# Editing a minibinder against Babesia proteasome assembly chaperone 4

The target was proteasome assembly chaperone 4 from Babesia: MEVHKASFSVYDKTLNVMSVELKSGVYIWVGDESLTFQDLHCGFPNTTIQGEDTLGTTLIGDLDAISSDISKALAKKLNIPVFLSLNYDETDCTVQSVLQQELMDTIINMYPQYVKT

The starting design was an 83-residue, three-helix minibinder: DDFEPKLIMKIKKRLDELQDKYKKGGFSKSILEFFIDLLEKLIDILEELLEEEEDEEEAKFIASLLKIFKILHKDVVKILKKQ

The two are predicted to dock like this:
Amino acid sequence: MEVHKASFSVYDKTLNVMSVELKSGVYIWVGDESLTFQDLHCGFPNTTIQGEDTLGTTLIGDLDAISSDISKALAKKLNIPVFLSLNYDETDCTVQSVLQQELMDTIINMYPQYVKT
Amino acid sequence: DDFEPKLIMKIKKRLDELQDKYKKGGFSKSILEFFIDLLEKLIDILEELLEEEEDEEEAKFIASLLKIFKILHKDVVKILKKQ
């Protein structure tokens, strides 16, 4: 099965997830009912590259976006490349931390077969 | 049309940076080939999903993603071919 859907909450905001499973990686879209697209970041599991900053790249959007960090964390956890589009504007660090935790948990539950033991 | 000139320029800038990392040993040729393969599979799956989607707003969304990924795929392939 190649397409997965889920949702999670950050305080009183509900975000939807659509993920496309590829044999060699995953694409993850996160957003609300507006169905927007504002960025695309790729994280890679580090097996050959020195320096943690080289484990990902921003394809579309700002280099400072939280989605860059999340894509890297997900790729490391799942040990596969992760393409992430995160369509939620939030600057509060506490809200961003909850967002990252909830999204990580959601994706881990969606792809338990990839999670390293 | 669906993409502003600003978005197209951002994509081009990021691909130029990817090519620079490749030349400096940040990304190997196998990573670029892997990237192209992921994009091809993603495009194929999204095209199948678009054919099955009954909701007009979801279909428009999937179609817009396809346009973005097809542009990205084309430009990454060009980077690989210049090697």

The site lay across the target's strands and their neighbouring loops. The strands offered side chains such as V20, Y27, W29, L59 and F83, while the loops included L22 to G25, F37 and F44.

Every structure and outcome here comes from a computational prediction, and none was measured in a lab. Each trial edited the working design, meaning the best one so far, and was compared with it. At the outset, the binder could not be placed reliably on the target.

## Trial 1: F35H

Binder F35, in helix 2, became a more polar histidine. With no reliable starting placement, its contacts were unknown. The modelled interaction got weaker, and the edit was dropped. The variant could not be placed either, so no contacts explain the loss.

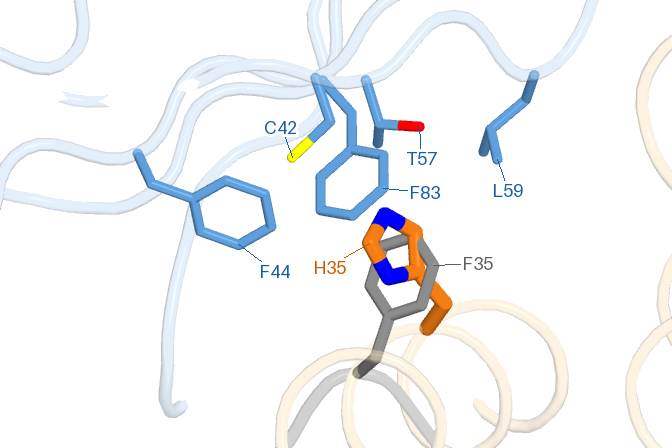
F35H, with the old side chain in gray, the new one in orange, and target C42, F44, T57, L59 and F83 in blue. Here and below, any dashes link polar atoms that lie close in one sampled model; a bond that most other predictions lack is treated as absent in the text.

## Trial 2: R14L

In binder helix 1, leucine replaced the positively charged R14, whose partners were also unknown. This weakened the predicted interaction, so arginine stayed. The binder's position remained uncertain, leaving the cause open.

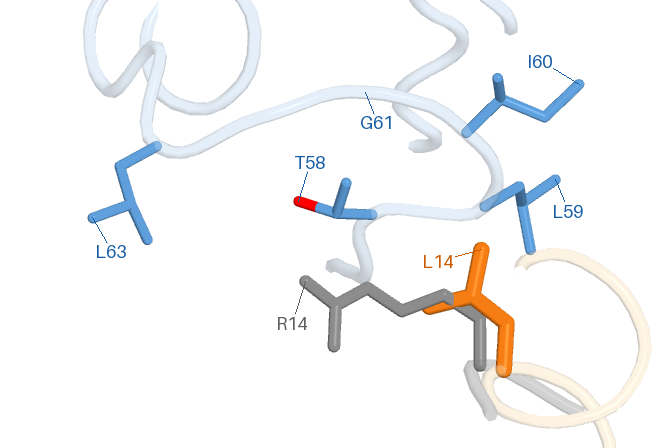
R14L beside target T58, L59, I60, G61 and L63.

## Trial 3: L72Y

Binder L72, in helix 3 and with no established contacts, became a bulkier tyrosine. The modelled interaction came out weaker, with no dependable structure to say why. Leucine was retained.

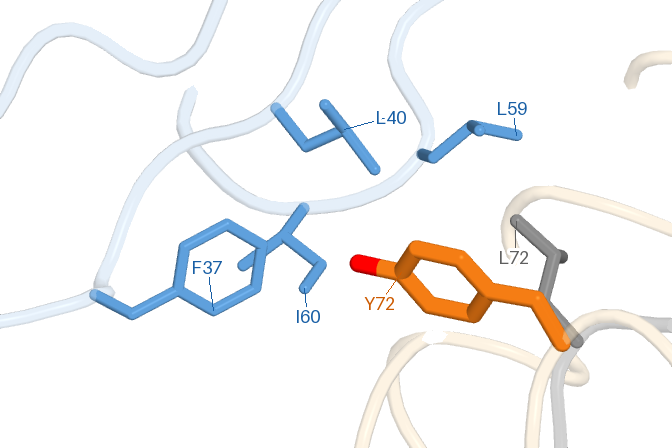
L72Y with target F37, L40, L59 and I60.

## Trial 4: I31T

Binder I31, a helix 2 residue with no known partners, became the smaller, more polar threonine. The modelled interaction got stronger, and I31T entered the working design.

The binder now had a credible position, with T31 just grazing target F44. So faint a contact hardly explains the gain, though a smaller side chain may have let the helix settle against the target.

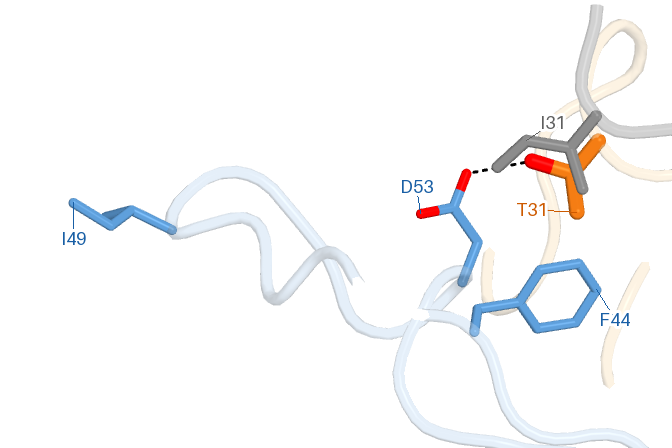
I31T near target F44, I49 and D53.

## Trial 5: T31Q

Binder T31, lightly touching target F44, was lengthened to glutamine. The predicted interaction weakened, and threonine stayed. Q31 only brushed target E52 and L55. Since threonine beat both isoleucine and glutamine, compactness may matter here more than polarity alone.

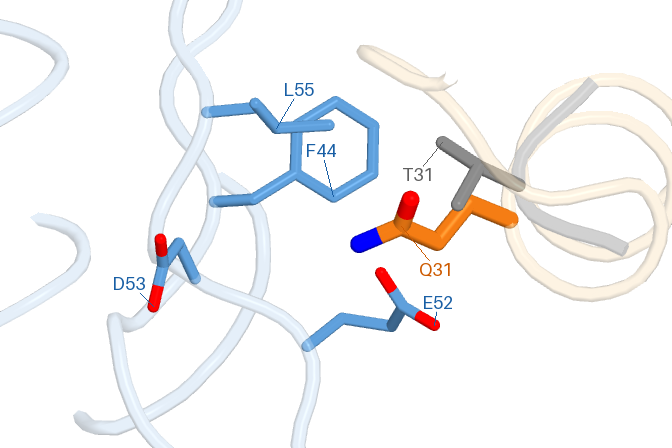
T31Q among target F44, E52, D53 and L55.

## Trial 6: F35E

Binder F35, now seen resting against target C42 and F83, became glutamate. The modelled interaction got much weaker, and the edit was discarded. The binder lost its defined position, probably because a charged group is costly to bury where a nonpolar ring had fitted.

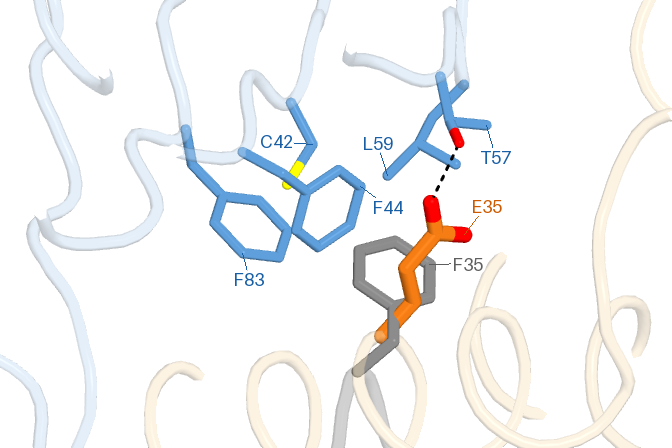
F35E facing target C42, F44, T57, L59 and F83.

## Trial 7: F69L

In binder helix 3, F69 lay against target Y27 and L40. Changing it to leucine left the predicted interaction far weaker and the placement unreliable, so F69 remained. Leucine is hydrophobic too, which suggests that this spot needs the ring's reach or flat shape.

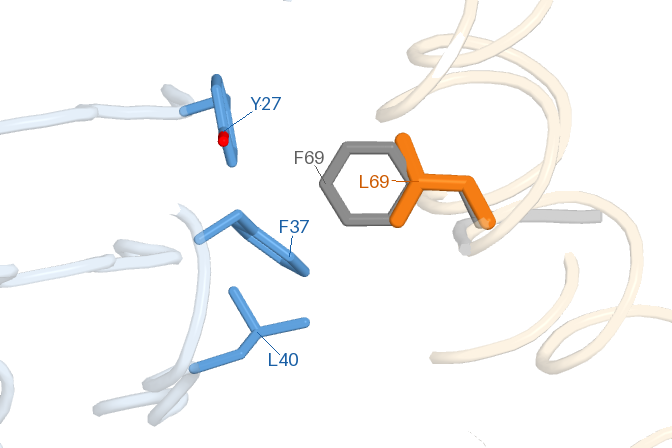
F69L with target Y27, F37 and L40.

## Trial 8: K21Y

Tyrosine replaced binder K21, a helix 1 residue that skimmed target G56. The result was a weaker modelled interaction, and lysine was kept. Y21 made only glancing contact with target T54, while binder F3 and L7 gained packing against target F37. These contacts do not account for the decline.

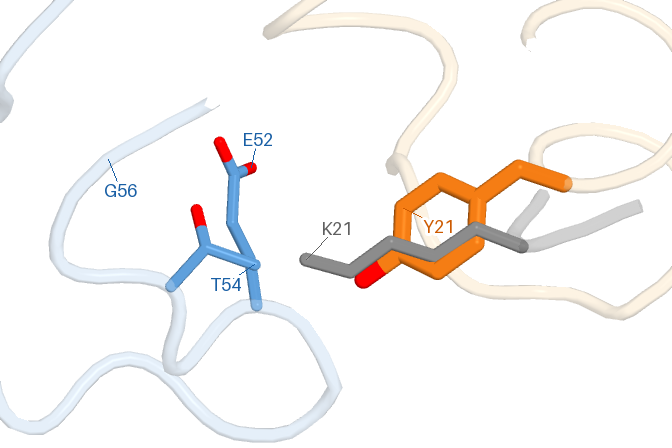
K21Y near target E52, T54 and G56.

## Trial 9: R14N, F35Y and F61M

This trial combined R14N, F35Y and F61M. Binder R14 had hydrogen-bonded to the backbone of target T58 and G61 and lain along T58, L59 and L63. Binder F35 had covered target C42 and F83, and F61, in binder helix 3, had met target W29 and L35.

The modelled interaction weakened sharply, and all three edits were dropped. No reliable placement survived. Each helix had a contact residue altered, so the blame cannot be assigned to one edit.

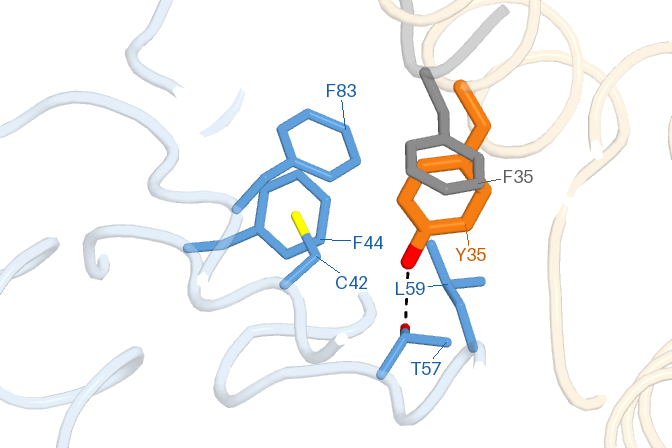
The F35Y edit with target C42, F44, T57, L59 and F83.

## Trial 10: R14Y, F35Y and L49F

Tyrosines replaced binder R14, which bonded to the target backbone at T58 and G61, and binder F35, which sat on target C42 and F83. Binder L49, touching target M1 and V3 from helix 2, became phenylalanine.

The predicted interaction was much weaker, and none was kept. The binder again could not be placed. F35Y was common to this trial and the previous one, so its added hydroxyl is a suspect, but it was never tested alone.

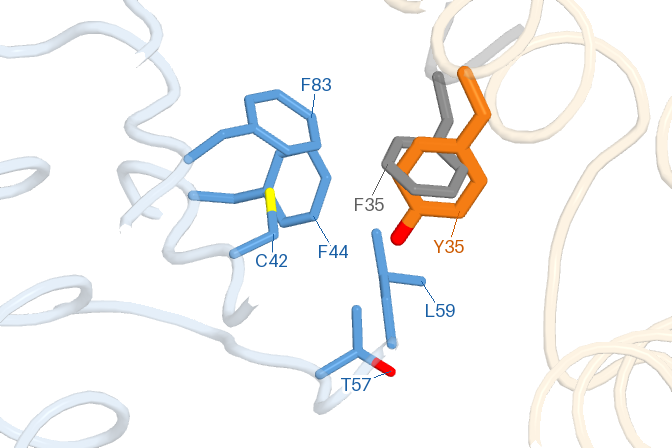
F35Y against target C42, F44, T57, L59 and F83.

## Trial 11: Y22R, L38Y and E47K

The binder received Y22R in helix 1, plus L38Y and E47K in helix 2. Of the old residues, only L38 consistently touched the target, at L22, S24 and F83. The modelled interaction strengthened, and all three edits were carried forward.

Y38 packed against target L22, G25 and F83 and hydrogen-bonded to the backbone of V26 and Y27. Binder F34 shifted from target S24 to F83, and binder I45 took over from L42 against target L22. Binder R22 and K47 made no lasting contact. The new hydrogen bonds are a plausible explanation, although no edit was isolated.

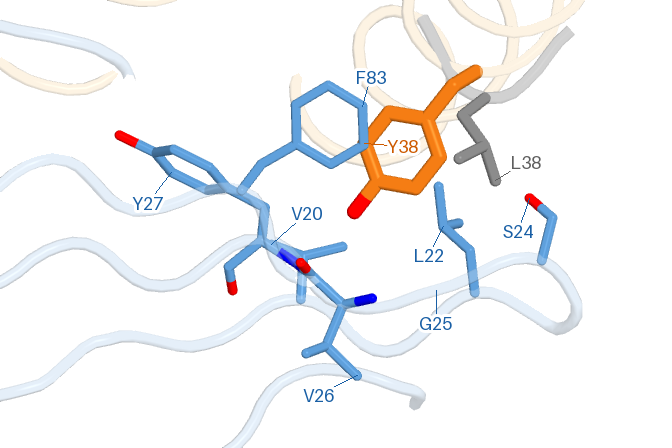
L38Y with target L22, S24, G25, V26, Y27 and F83.

## Trial 12: F61V

Binder F61, which leaned on target W29 and L35, was shortened to valine. A far weaker modelled interaction followed, and phenylalanine stayed. The binder no longer had a clear position. Valine probably could not span the gap to the target's tryptophan, and its branched shape also suits helices less well.

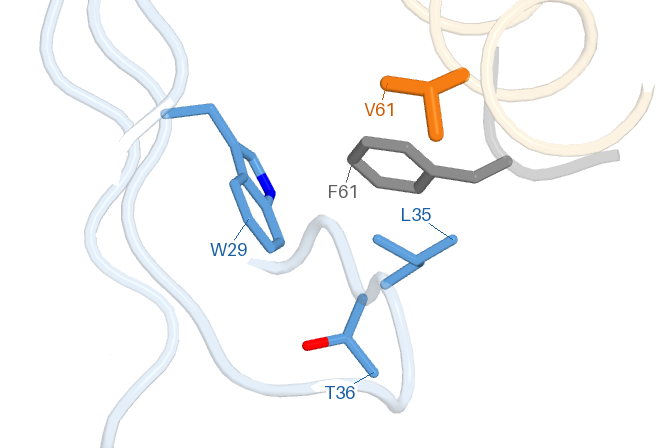
F61V beside target W29, L35 and T36.

## Trial 13: Y38E

Glutamate replaced binder Y38, which had contacted target L22, G25 and F83 and bonded to the backbone of V26 and Y27. The modelled interaction got much stronger, and E38 joined the working design.

E38 hydrogen-bonded to the backbone of target K23, S24 and G25 while packing against L22, K23, S24 and F83. Binder K41 gained a salt bridge to target E2 and contact with K23, and binder L42 replaced I45 against target L22. Backbone NH groups in a turn can cradle a carboxylate, which likely explains why glutamate suited this loop better than tyrosine or leucine.

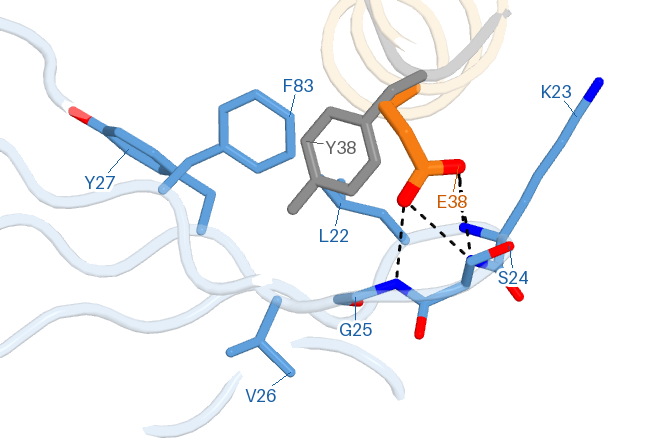
Y38E with target L22, K23, S24, G25, Y27 and F83.

## Trial 14: G26N

Binder G26, a loop residue with no consistent target contact, became asparagine. The predicted interaction grew stronger, and the edit was kept.

N26 lightly touched target G51 and E52, and binder L18 gained packing against target T57. Replacing a flexible glycine may have steadied the loop and the neighbouring helix.

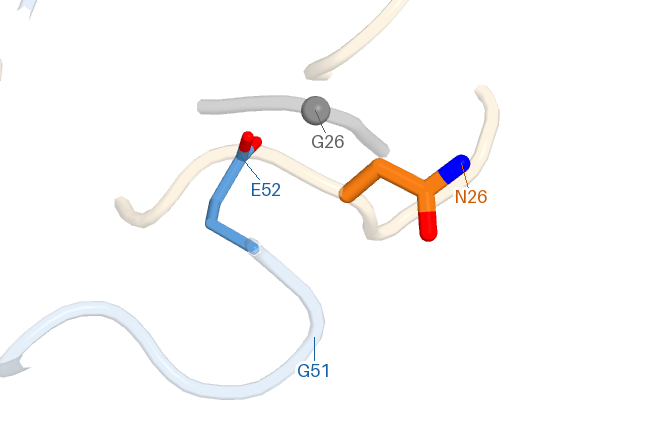
G26N near target G51 and E52.

## Trial 15: L15Y, D37E and K41E

The binder edits were L15Y in helix 1, and D37E and K41E in helix 2. L15 had no regular target partner, D37 grazed target K23, and K41 paired with target E2 while lying against L22 and K23. The modelled interaction was essentially unchanged, so the working design stood.

Y15 stayed off the target, E37 still grazed it, and E41 kept the packing without the salt bridge. Binder R14 and E17 picked up target I60 and L63 respectively, while binder L18 lost target T57. The salt bridge seems dispensable, unless the other edits offset its loss.

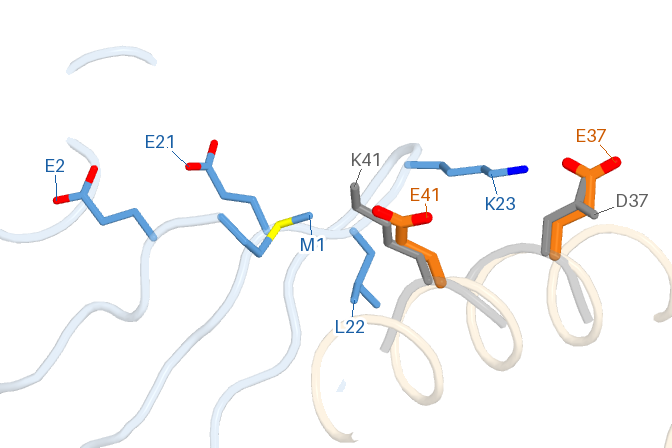
K41E and D37E with target M1, E2, E21, L22 and K23.

## Trial 16: L15N

Binder L15, still without a regular target partner, became asparagine. The predicted interaction got far weaker, and leucine was retained.

The placement became unreliable, which direct contacts cannot explain. Tyrosine had been tolerated alongside other edits, so this position may need a large, mostly nonpolar side chain to support the binder's own fold. Asparagine is also a poor helix former.

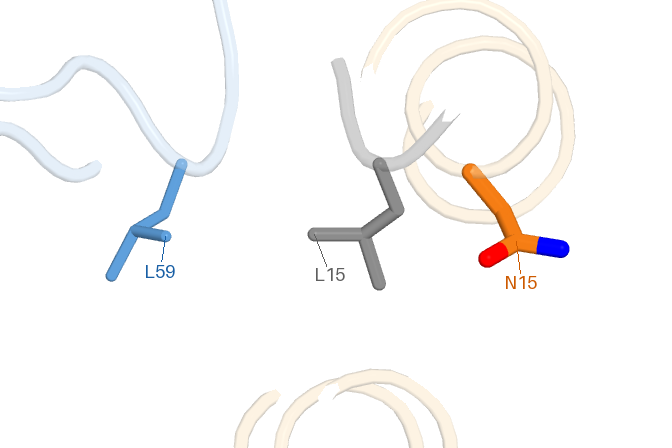
L15N near target L59, with the variant laid onto the earlier design's pose.

## Trial 17: L49E

Binder L49, resting on target V3, became glutamate. This made the modelled interaction much weaker, and the edit was dropped.

E49 lay against target M1 instead. Binder F61 gained contact with target M18, while binder R14 lost its hydrogen bond to the backbone of target G61. Putting a charge at a nonpolar contact may have shifted the whole binder.

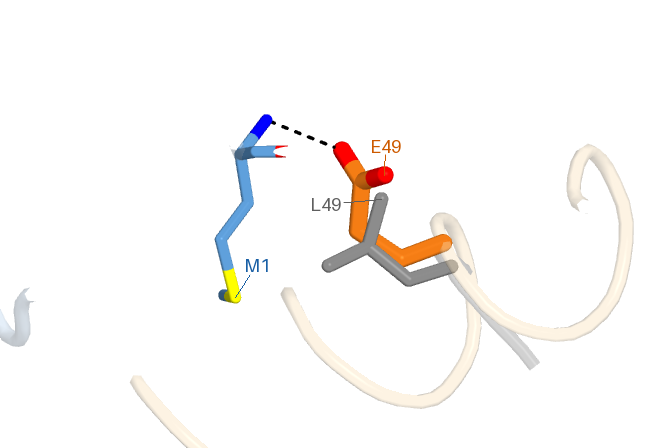
L49E beside target M1, with the old binder laid onto the new pose.

## The overall best design

The best design came from trial 14: DDFEPKLIMKIKKRLDELQDKRKKGNFSKSTLEFFIDELEKLIDILKELLEEEEDEEEAKFIASLLKIFKILHKDVVKILKKQ

It carried Y22R, G26N, I31T, L38E and E47K. Its predicted interaction was far stronger than the starting design's, and its interface was modelled with confidence.

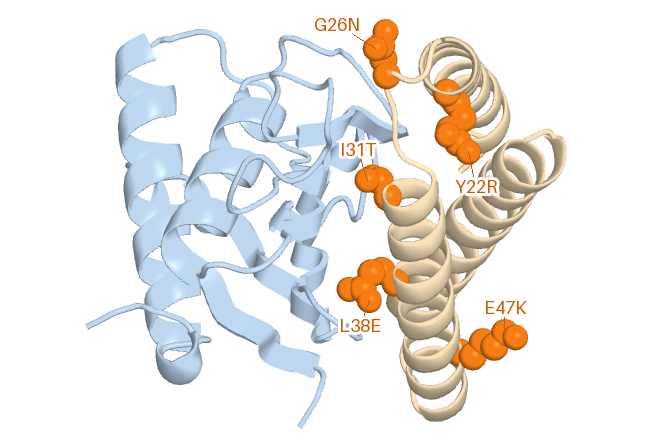
The final complex, with the target in pale blue, the binder in pale orange and side chains that differ from the start as orange spheres.

## What this target wants from a binder

The predictions favor a broad nonpolar face built around phenylalanines: binder F35 against target C42, F44 and F83, binder F61 against target W29 and L35, and binder F69 against target Y27, F37 and L40. Binder L49 extends that face to target V3.

Among polar contacts, they most clearly favor glutamate at binder position 38, bonding to the backbone of target K23 to G25. They also prefer a compact threonine at binder position 31 and asparagine at 26. Binder R14, which reaches the backbone of target G61, looks worth keeping.

On the binder, the predictions argue against polar or charged replacements at 35, a negative charge at 49, smaller side chains at 61 and 69, and tyrosine at 21 or 72. They also disfavor a small polar residue at 15, even though that position made no steady contact with the target.